A histidine, the residue for which histidine phosphotransfer domains are named, sits at the edge of this site on an HPt domain-containing protein from Desulfuromonadales. Beside it lie helices with a hydrophobic face and a charged rim. All structures and binding effects here, however plausible, were computed rather than measured.

Target: MTPDPTLDRAGVLRRLGNDHALMEEIFALFLEVTPPLLLRLNRAVESADLAAVVVLAHEIKGAAANVGALELQRQAKLLDASARQRLLPSVREHHELLRLELQRVCEAISAPFSPEK

Starting minibinder: SIKRFLRRVLREFKRKLRENGEDLDNFDFLEFAAFVKKEFKAAMDASGEYSEEERARLWRQVLGVLKDILGGFLSSNQSVDEVEERLDD

Folding the sequences together gives this model.
């Protein structure tokens, strides 16, 4: 009933016209795109390059929206906002939460296929 | 060419959105990807000229462009018109 905030498979599948193969192809594209983004984000946070954090958080937010990663999108929004406000402790907090959520998203994508109705 | 095909498909997608009164300022990548696959299948079926291997190779090229759109469209909230510009060389 309630969509999985880590990965809304049902919502993604519905928007793709129930095309399971296409959903898996889209998820594979996400897995290819996001590791380089995360690596660059990690470096930007470590060096307190808040302008780069804004750009990279915005990019991750977009990718998360496009694959139904609702909680990742939320964390990326918070990171973006914190960096724009130059609130470095909040930037570090949301960066860590984003890293953990991206790991959960990747694990959810890689989970064994389980066709829910 | 793949870009020409995708520009045609995007124009059709844009027309569909306008007919439905939908917001062109908020591009839905998943709906576009589904529309692209539908149009690709229709084009391949109408042609009848491509083997399964050629269809798979062409589809992988289409996926490559969709990957670029996903990566380049990561600024989020891009309009359909802005995606169309990305397909122009």
């Amino acid at each position: 009933m309630t969509p999985d905030p880590t990965l809304d498979r049902a919502g993604v599948l519905r928007r793709l016209g129930n095309d399971h193969a296409l959903m898996e192809e889209i998820f594979a594209l996400f897995l290819e795109v996001t590791p380089p983004l995360l690596l660059r984000l990690n470096r930007a946070v470590e060096s307190a390059d808040l302008a780069a954090v804004v750009v990279l958080a915005h990019e991750i937010k977009g990718a998360a929206a496009n694959v139904g990663a609702l909680e990742l999108q939320r964390q990326a929004k918070l990171l973006d906002a914190s960096a724009r406000q130059r609130l470095l402790p909040s930037v570090r907090e949301h960066h860590e939460l984003l890293r953990l959520e991206l790991q959960r998203v990747c694990e959810a994508i890689s989970a064994p296929f389980s066709p829910e109705k | 060419s793949i870009k020409r095909f995708l520009r045609r498909v995007l124009r059709e997608f844009k027309r569909k959105l306008r007919e439905n009164g939908e917001d062109l300022d908020n591009f839905d990548f998943l709906e576009f990807a589904a529309f692209v696959k539908k149009e690709f299948k229709a084009a391949m079926d109408a042609s009848g000229e491509y083997s399964e291997e050629e269809r798979a190779r062409l589809w992988r090229q289409v996926l490559g462009v969709l990957k670029d759109i996903l990566g380049g469209f990561l600024s989020s909230n891009q309009s359909v018109d802005e995606v169309e510009e990305r397909l122009d060389d």

The 89-residue binder met the target mainly through its second and third helices and adjoining loops. Each mutant was compared with the reference, the best design up to that point.

E31G, K38Q and K41E on the target: probable improvement, as modelled. In the binder's second helix, Glu31 had only grazed target Arg15, and none of the new residues made lasting contact. Elsewhere, binder Leu70 gained target Val33 and Ala63, while binder Ser75 lost a backbone hydrogen bond to target His58. Any benefit was presumably indirect. All three substitutions were carried into the new reference.

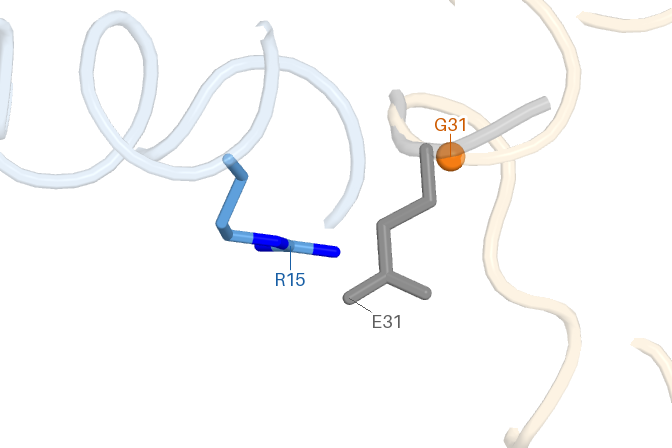
E31G near target Arg15, with the old side chain gray, the new one orange and target residues blue. Only one of the repeated predictions is pictured each time, with dashes for its possible hydrogen bonds; the description keeps to bonds found in a majority of the models.

The F29Y, L63V mutant looked like a large step backward in the predictions. Binder Phe29, in the second helix, had rested against target Ile26 and Asn66, and Leu63, in the third, against target Glu25. The mutant could not be placed reliably. An added hydroxyl or a shorter, branched side chain may have spoiled the fit.

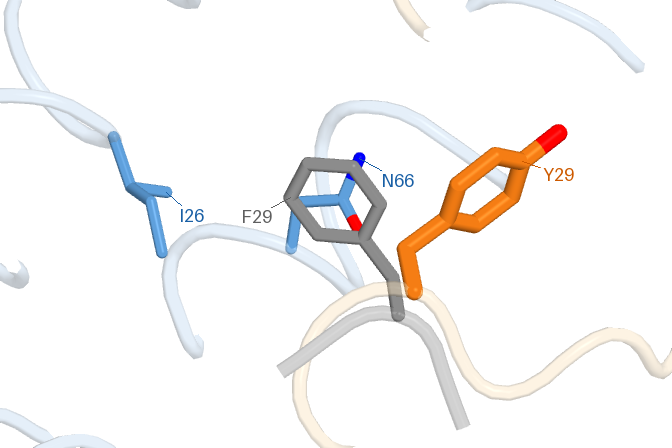
F29Y with target Ile26 and Asn66.

Summary for D25Q, A34N and K67Y: a major predicted setback. Binder loop residue Asp25 had formed a salt bridge with target Lys61, and Ala34 had brushed target Leu16 and Leu22. Binder Lys67 had lain across target Leu29 and Val33, pairing with Glu32. No dependable binding mode emerged, perhaps because neither salt bridge could survive.

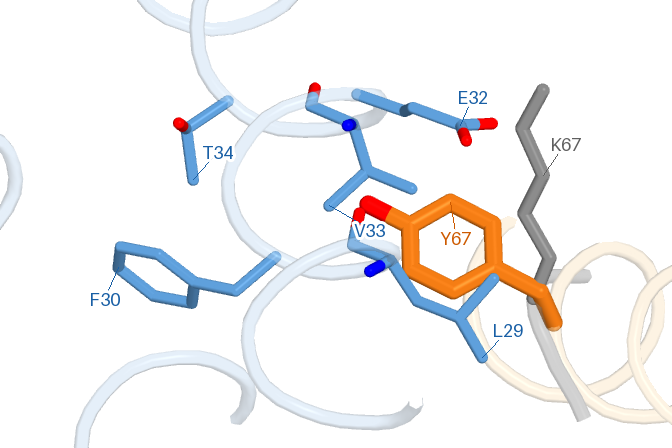
K67Y, laid onto the earlier design's pose, with target Leu29, Phe30, Glu32, Val33 and Thr34.

With D25R and F29L, the modelled interaction was severely undermined, and the binder's position became uncertain. Arginine put a positive charge where Asp25 had paired with target Lys61, and leucine removed the aromatic ring beside target Ile26 and Asn66. Either could have been responsible.

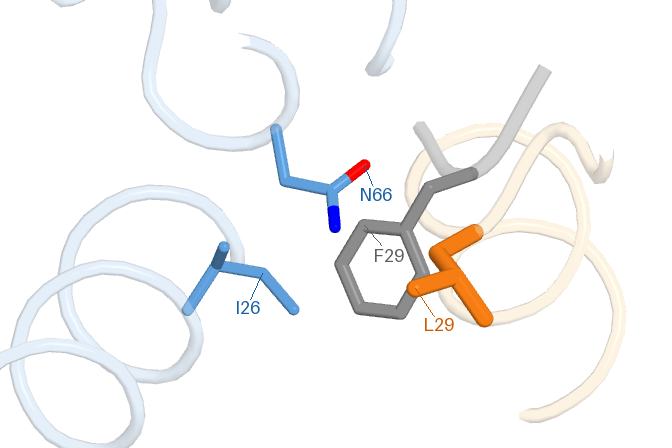
F29L with target Ile26 and Asn66.

In silico, the L30Q, L70F mutant's affinity fell far below the reference. Binder Leu30, in the second helix, had nestled among target Val12, Arg15, Leu16, Ile26 and Asn66. Glutamine hydrogen-bonded to Arg15 and the backbone of Ala65 and Asn66, but lost Val12 and Ile26. In the third helix, Phe70 kept leucine's partners and added target Val67. The new polar bonds may have been poor compensation for lost hydrophobic contact.

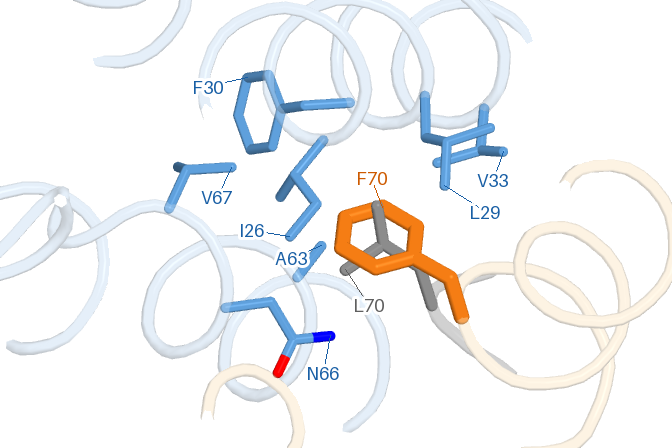
L70F with target Ile26, Leu29, Phe30, Val33, Ala63, Asn66 and Val67.

D25Q and L30M on the target: probable impairment, by prediction. Binder Gln25 leaned on target His58, giving up the Lys61 salt bridge. Binder Met30 kept most of leucine's partners, exchanging target Asn66 for Val67. The lost charge pair or methionine's greater flexibility could explain the decline.

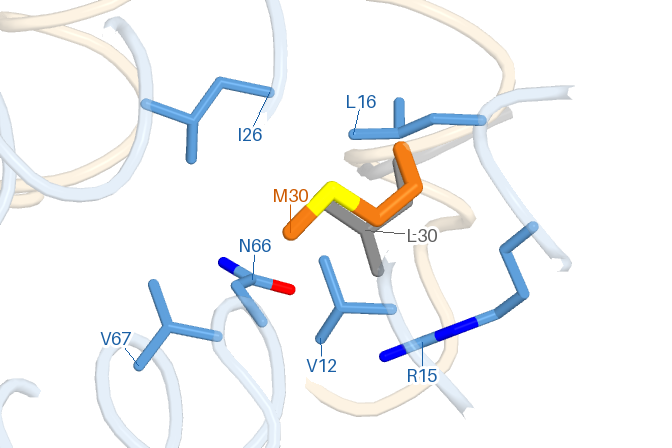
L30M with target Val12, Arg15, Leu16, Ile26, Asn66 and Val67.

Honestly, the A34V, K37R mutant looked like a wash when modelled. In the binder's second helix, Val34 sat more firmly against target Leu16 than alanine had. Arg37 retained lysine's contact with target Leu22 but lost its salt bridge to Asp19. A gain and a loss may have cancelled, and the reference stood.

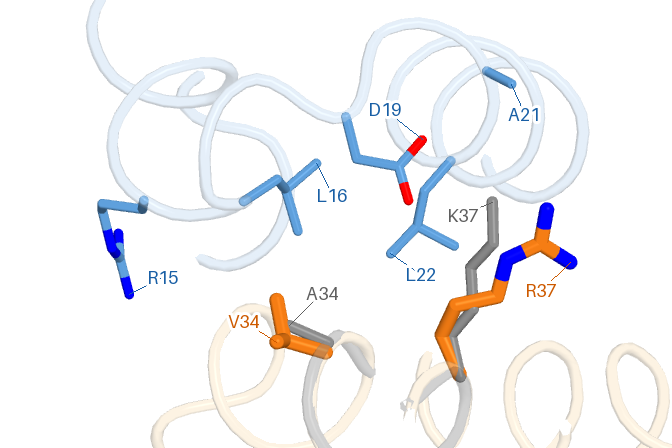
K37R and A34V with target Arg15, Leu16, Asp19, Ala21 and Leu22.

Summary for F73K and N77S: a predicted improvement. Neither binder position, 73 in a loop or 77 in the fourth helix, touched the target consistently before or after, so the contacts did not explain the gain. Both substitutions joined the reference, in which binder Asp25 now hydrogen-bonded to target His58.

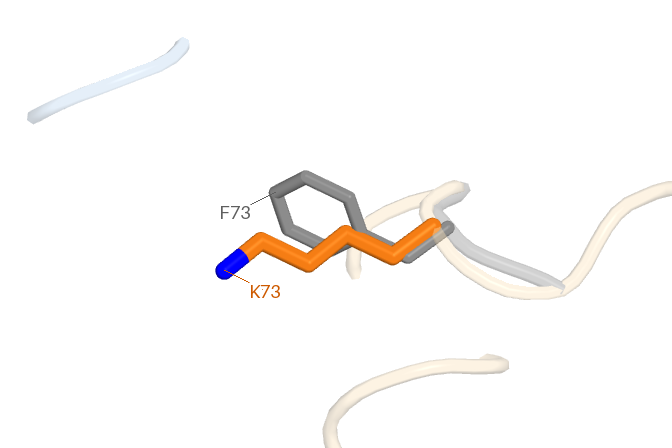
F73K, with no target residue close enough to be drawn.

Due to K37E, L63A and G71K, the computed interaction was badly undermined, leaving no trustworthy placement. Glutamate put a like charge where binder Lys37 had paired with target Asp19, and alanine shortened the side chain that had met target Glu25. Lysine added bulk where the third helix's Gly71 had skimmed target Val33, Leu37 and Glu59. Each was a plausible cause.

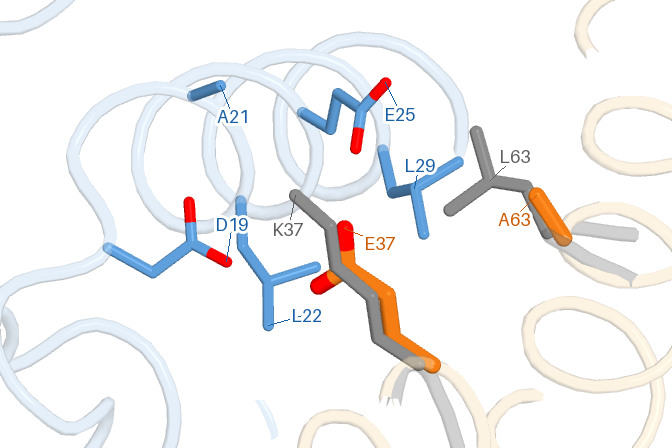
K37E and L63A, laid onto the earlier design's pose, with target Asp19, Ala21, Leu22, Glu25 and Leu29.

For the D25E, L63Y, L70F mutant, predicted affinity dropped steeply relative to the reference. Binder Glu25 lost aspartate's hydrogen bond to target His58. Binder Tyr63 kept target Glu25, hydrogen-bonded to its backbone and reached Leu29, while Phe70 retained leucine's partners. Binder Leu30 also picked up target Asn66. The added contacts did not account for the result, though both mutants carrying Phe70 had fared badly, hinting at crowding.

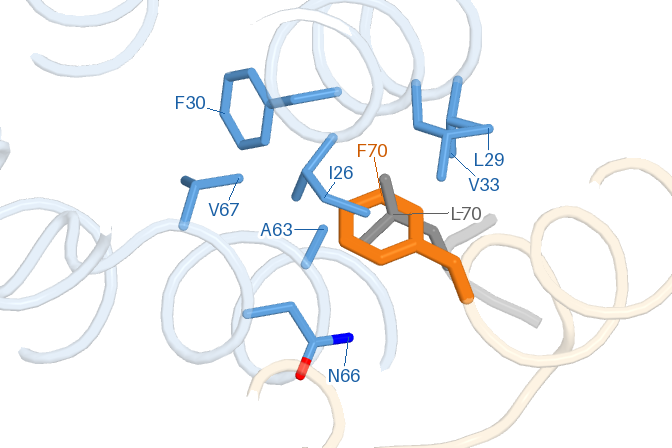
L70F with target Leu29, Phe30, Val33, Ala63 and Asn66 among its neighbors.

F29K and L30I on the target: probable severe impairment, according to the model, which found no convincing arrangement. Lysine replaced the ring beside target Ile26 and Asn66 with a charge, and isoleucine reshaped the side chain facing target Val12, Arg15, Leu16 and Ile26. Bringing a charge into this hydrophobic patch was probably costly.

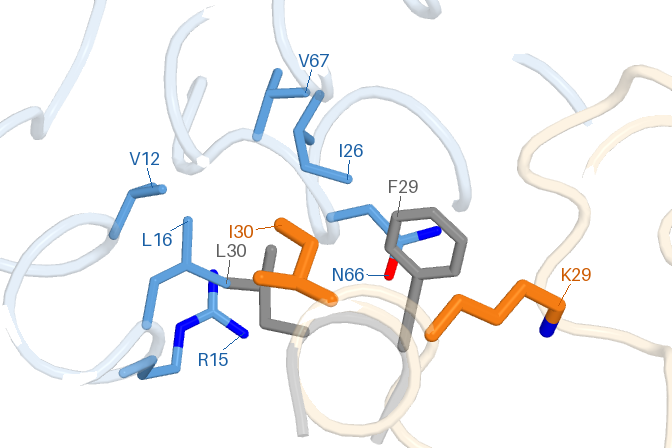
L30I and F29K with target Val12, Arg15, Leu16, Ile26, Asn66 and Val67.

The W59R, L70M mutant looked like a step backward computationally. Trp59, in the binder's third helix, had both lain against target Glu25 and hydrogen-bonded to it, whereas arginine offered a salt bridge instead. Binder Met70 held target Leu29, Phe30 and Ala63 but let go of Val33 and Asn66. The new charge pair apparently did not make up for the reduced packing.

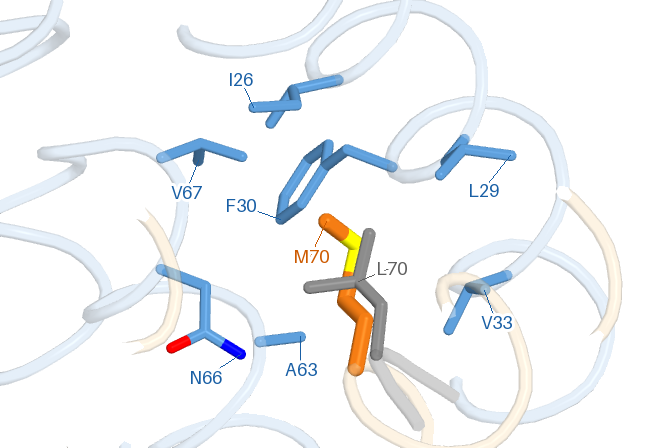
L70M with target Leu29, Phe30, Val33, Ala63 and Asn66 among its neighbors.

Summary for F29V, K37Q and L70V: a large computed setback. No reliable complex was obtained. The valines shrank the binder side chains that had covered target Ile26 and the patch around Phe30, and glutamine removed the charge facing target Asp19. Lost hydrophobic bulk was a likely contributor.

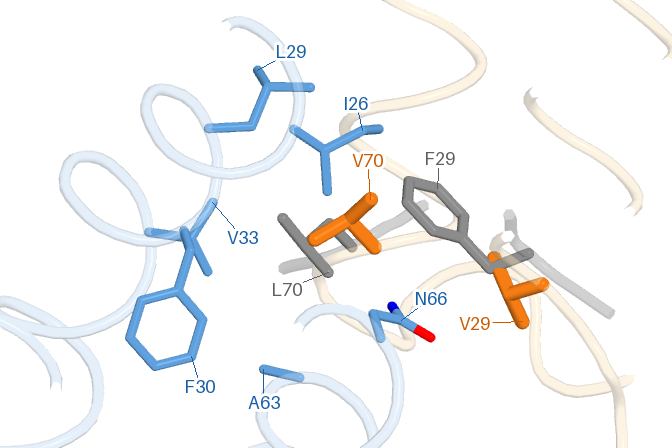
L70V and F29V with target Ile26, Leu29, Phe30, Val33, Ala63 and Asn66.

With D28Q and K67R, the predicted interaction was essentially undisturbed. Binder loop residue Asp28 had formed a salt bridge with target Arg15, which glutamine only grazed. Binder Arg67 preserved the Glu32 salt bridge and the contacts with target Leu29 and Val33. Binder Asp25 also regained its pairing with target Lys61, possibly offsetting the loss. The reference was kept.

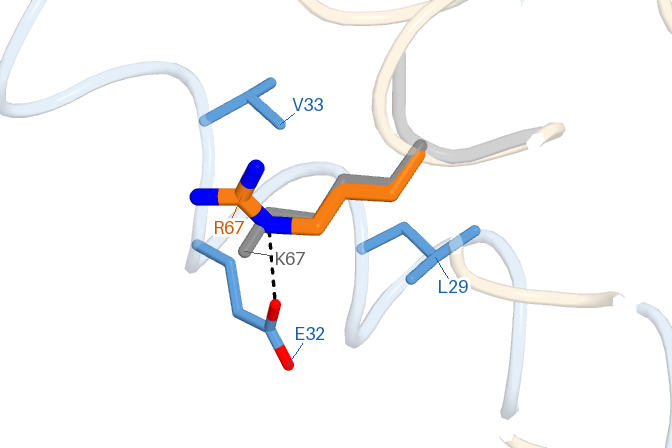
K67R with target Leu29, Glu32 and Val33.

In silico, the F27M, L30W, A34V mutant's affinity declined sharply from the reference, and its docking was unresolved. Binder loop residue Phe27 had only brushed target Asn66, and Val34 had appeared earlier in a neutral mutant. Suspicion therefore fell on tryptophan, perhaps too large for Leu30's place among target Val12, Arg15, Leu16 and Ile26.

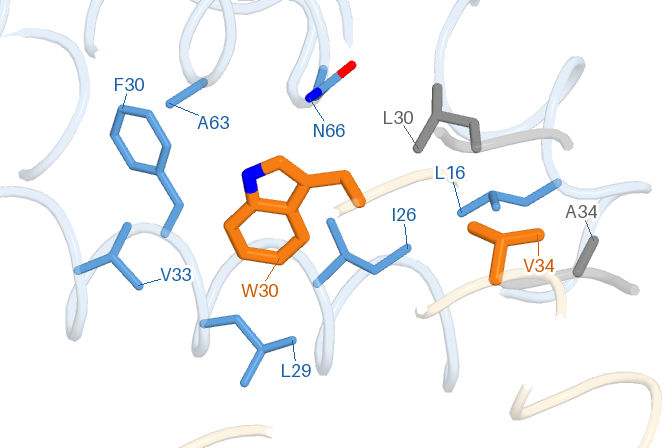
L30W and A34V, laid onto the earlier design's pose, with target residues including Leu16, Ile26 and Asn66.

L30I, A34E and K37A on the target: probable impairment, as computed. Binder Ile30 lost target Val12, Glu34 lay against target Leu16, and Ala37 kept target Leu22 but lost Asp19. Binder Asp25 gained target Lys61 and binder Ala33 reached target Ile26, but Phe29 slipped off Ile26 and Leu70 off Val33. The hydrophobic contacts seemed to have loosened overall.

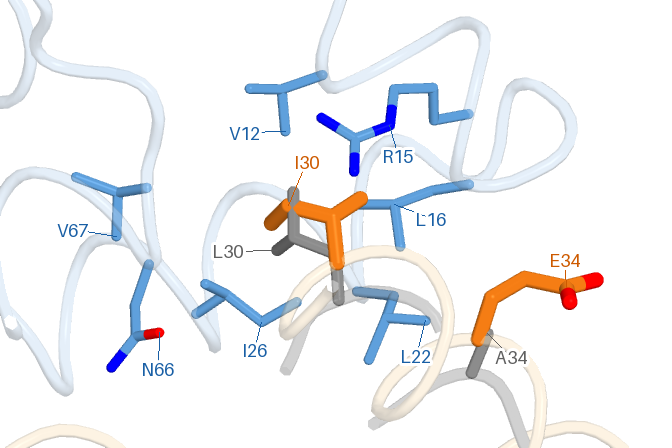
L30I and A34E with target residues including Val12, Arg15, Leu16, Leu22 and Ile26.

The best design carried E31G, K38Q, K41E, F73K and N77S. It was predicted to be far better than the start, with a confidently modelled interface.

Final minibinder: SIKRFLRRVLREFKRKLRENGEDLDNFDFLGFAAFVKQEFEAAMDASGEYSEEERARLWRQVLGVLKDILGGKLSSSQSVDEVEERLDD

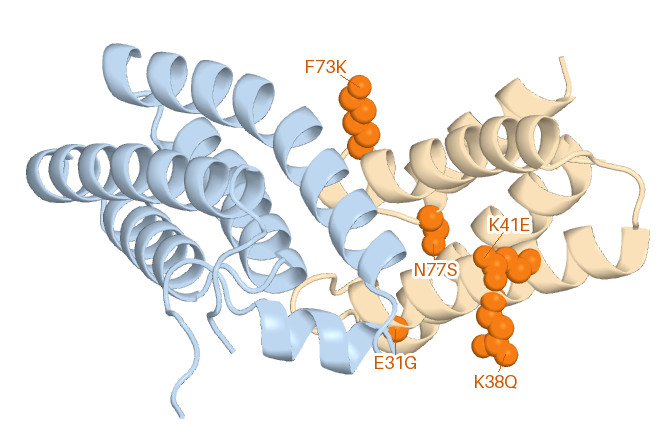
The final complex, with the target pale blue, the binder pale orange and side chains that differ from the start as orange spheres.

The predictions favored keeping three hydrophobic binder residues: Phe29 against target Ile26 and Asn66, Leu30 against target Val12, Arg15, Leu16 and Ile26, and Leu70 against target Leu29, Phe30, Val33, Ala63 and Asn66. Every mutant that altered one did worse, as did those altering binder Trp59 or Leu63 over target Glu25, or binder Asp25 near target His58 and Lys61. Substitutions always came in groups, so these preferences remain inferences.

At the rim, the predictions favored a long, positive side chain, lysine or arginine, at binder position 67 for target Glu32, and were compatible with either at 37, near target Asp19 and Leu22. The salt bridge from binder Asp28 to target Arg15 appeared dispensable. They argued against resizing the central side chains, making them polar or reversing rim charges. The predicted gains came from positions with little or no direct contact, with the core left intact.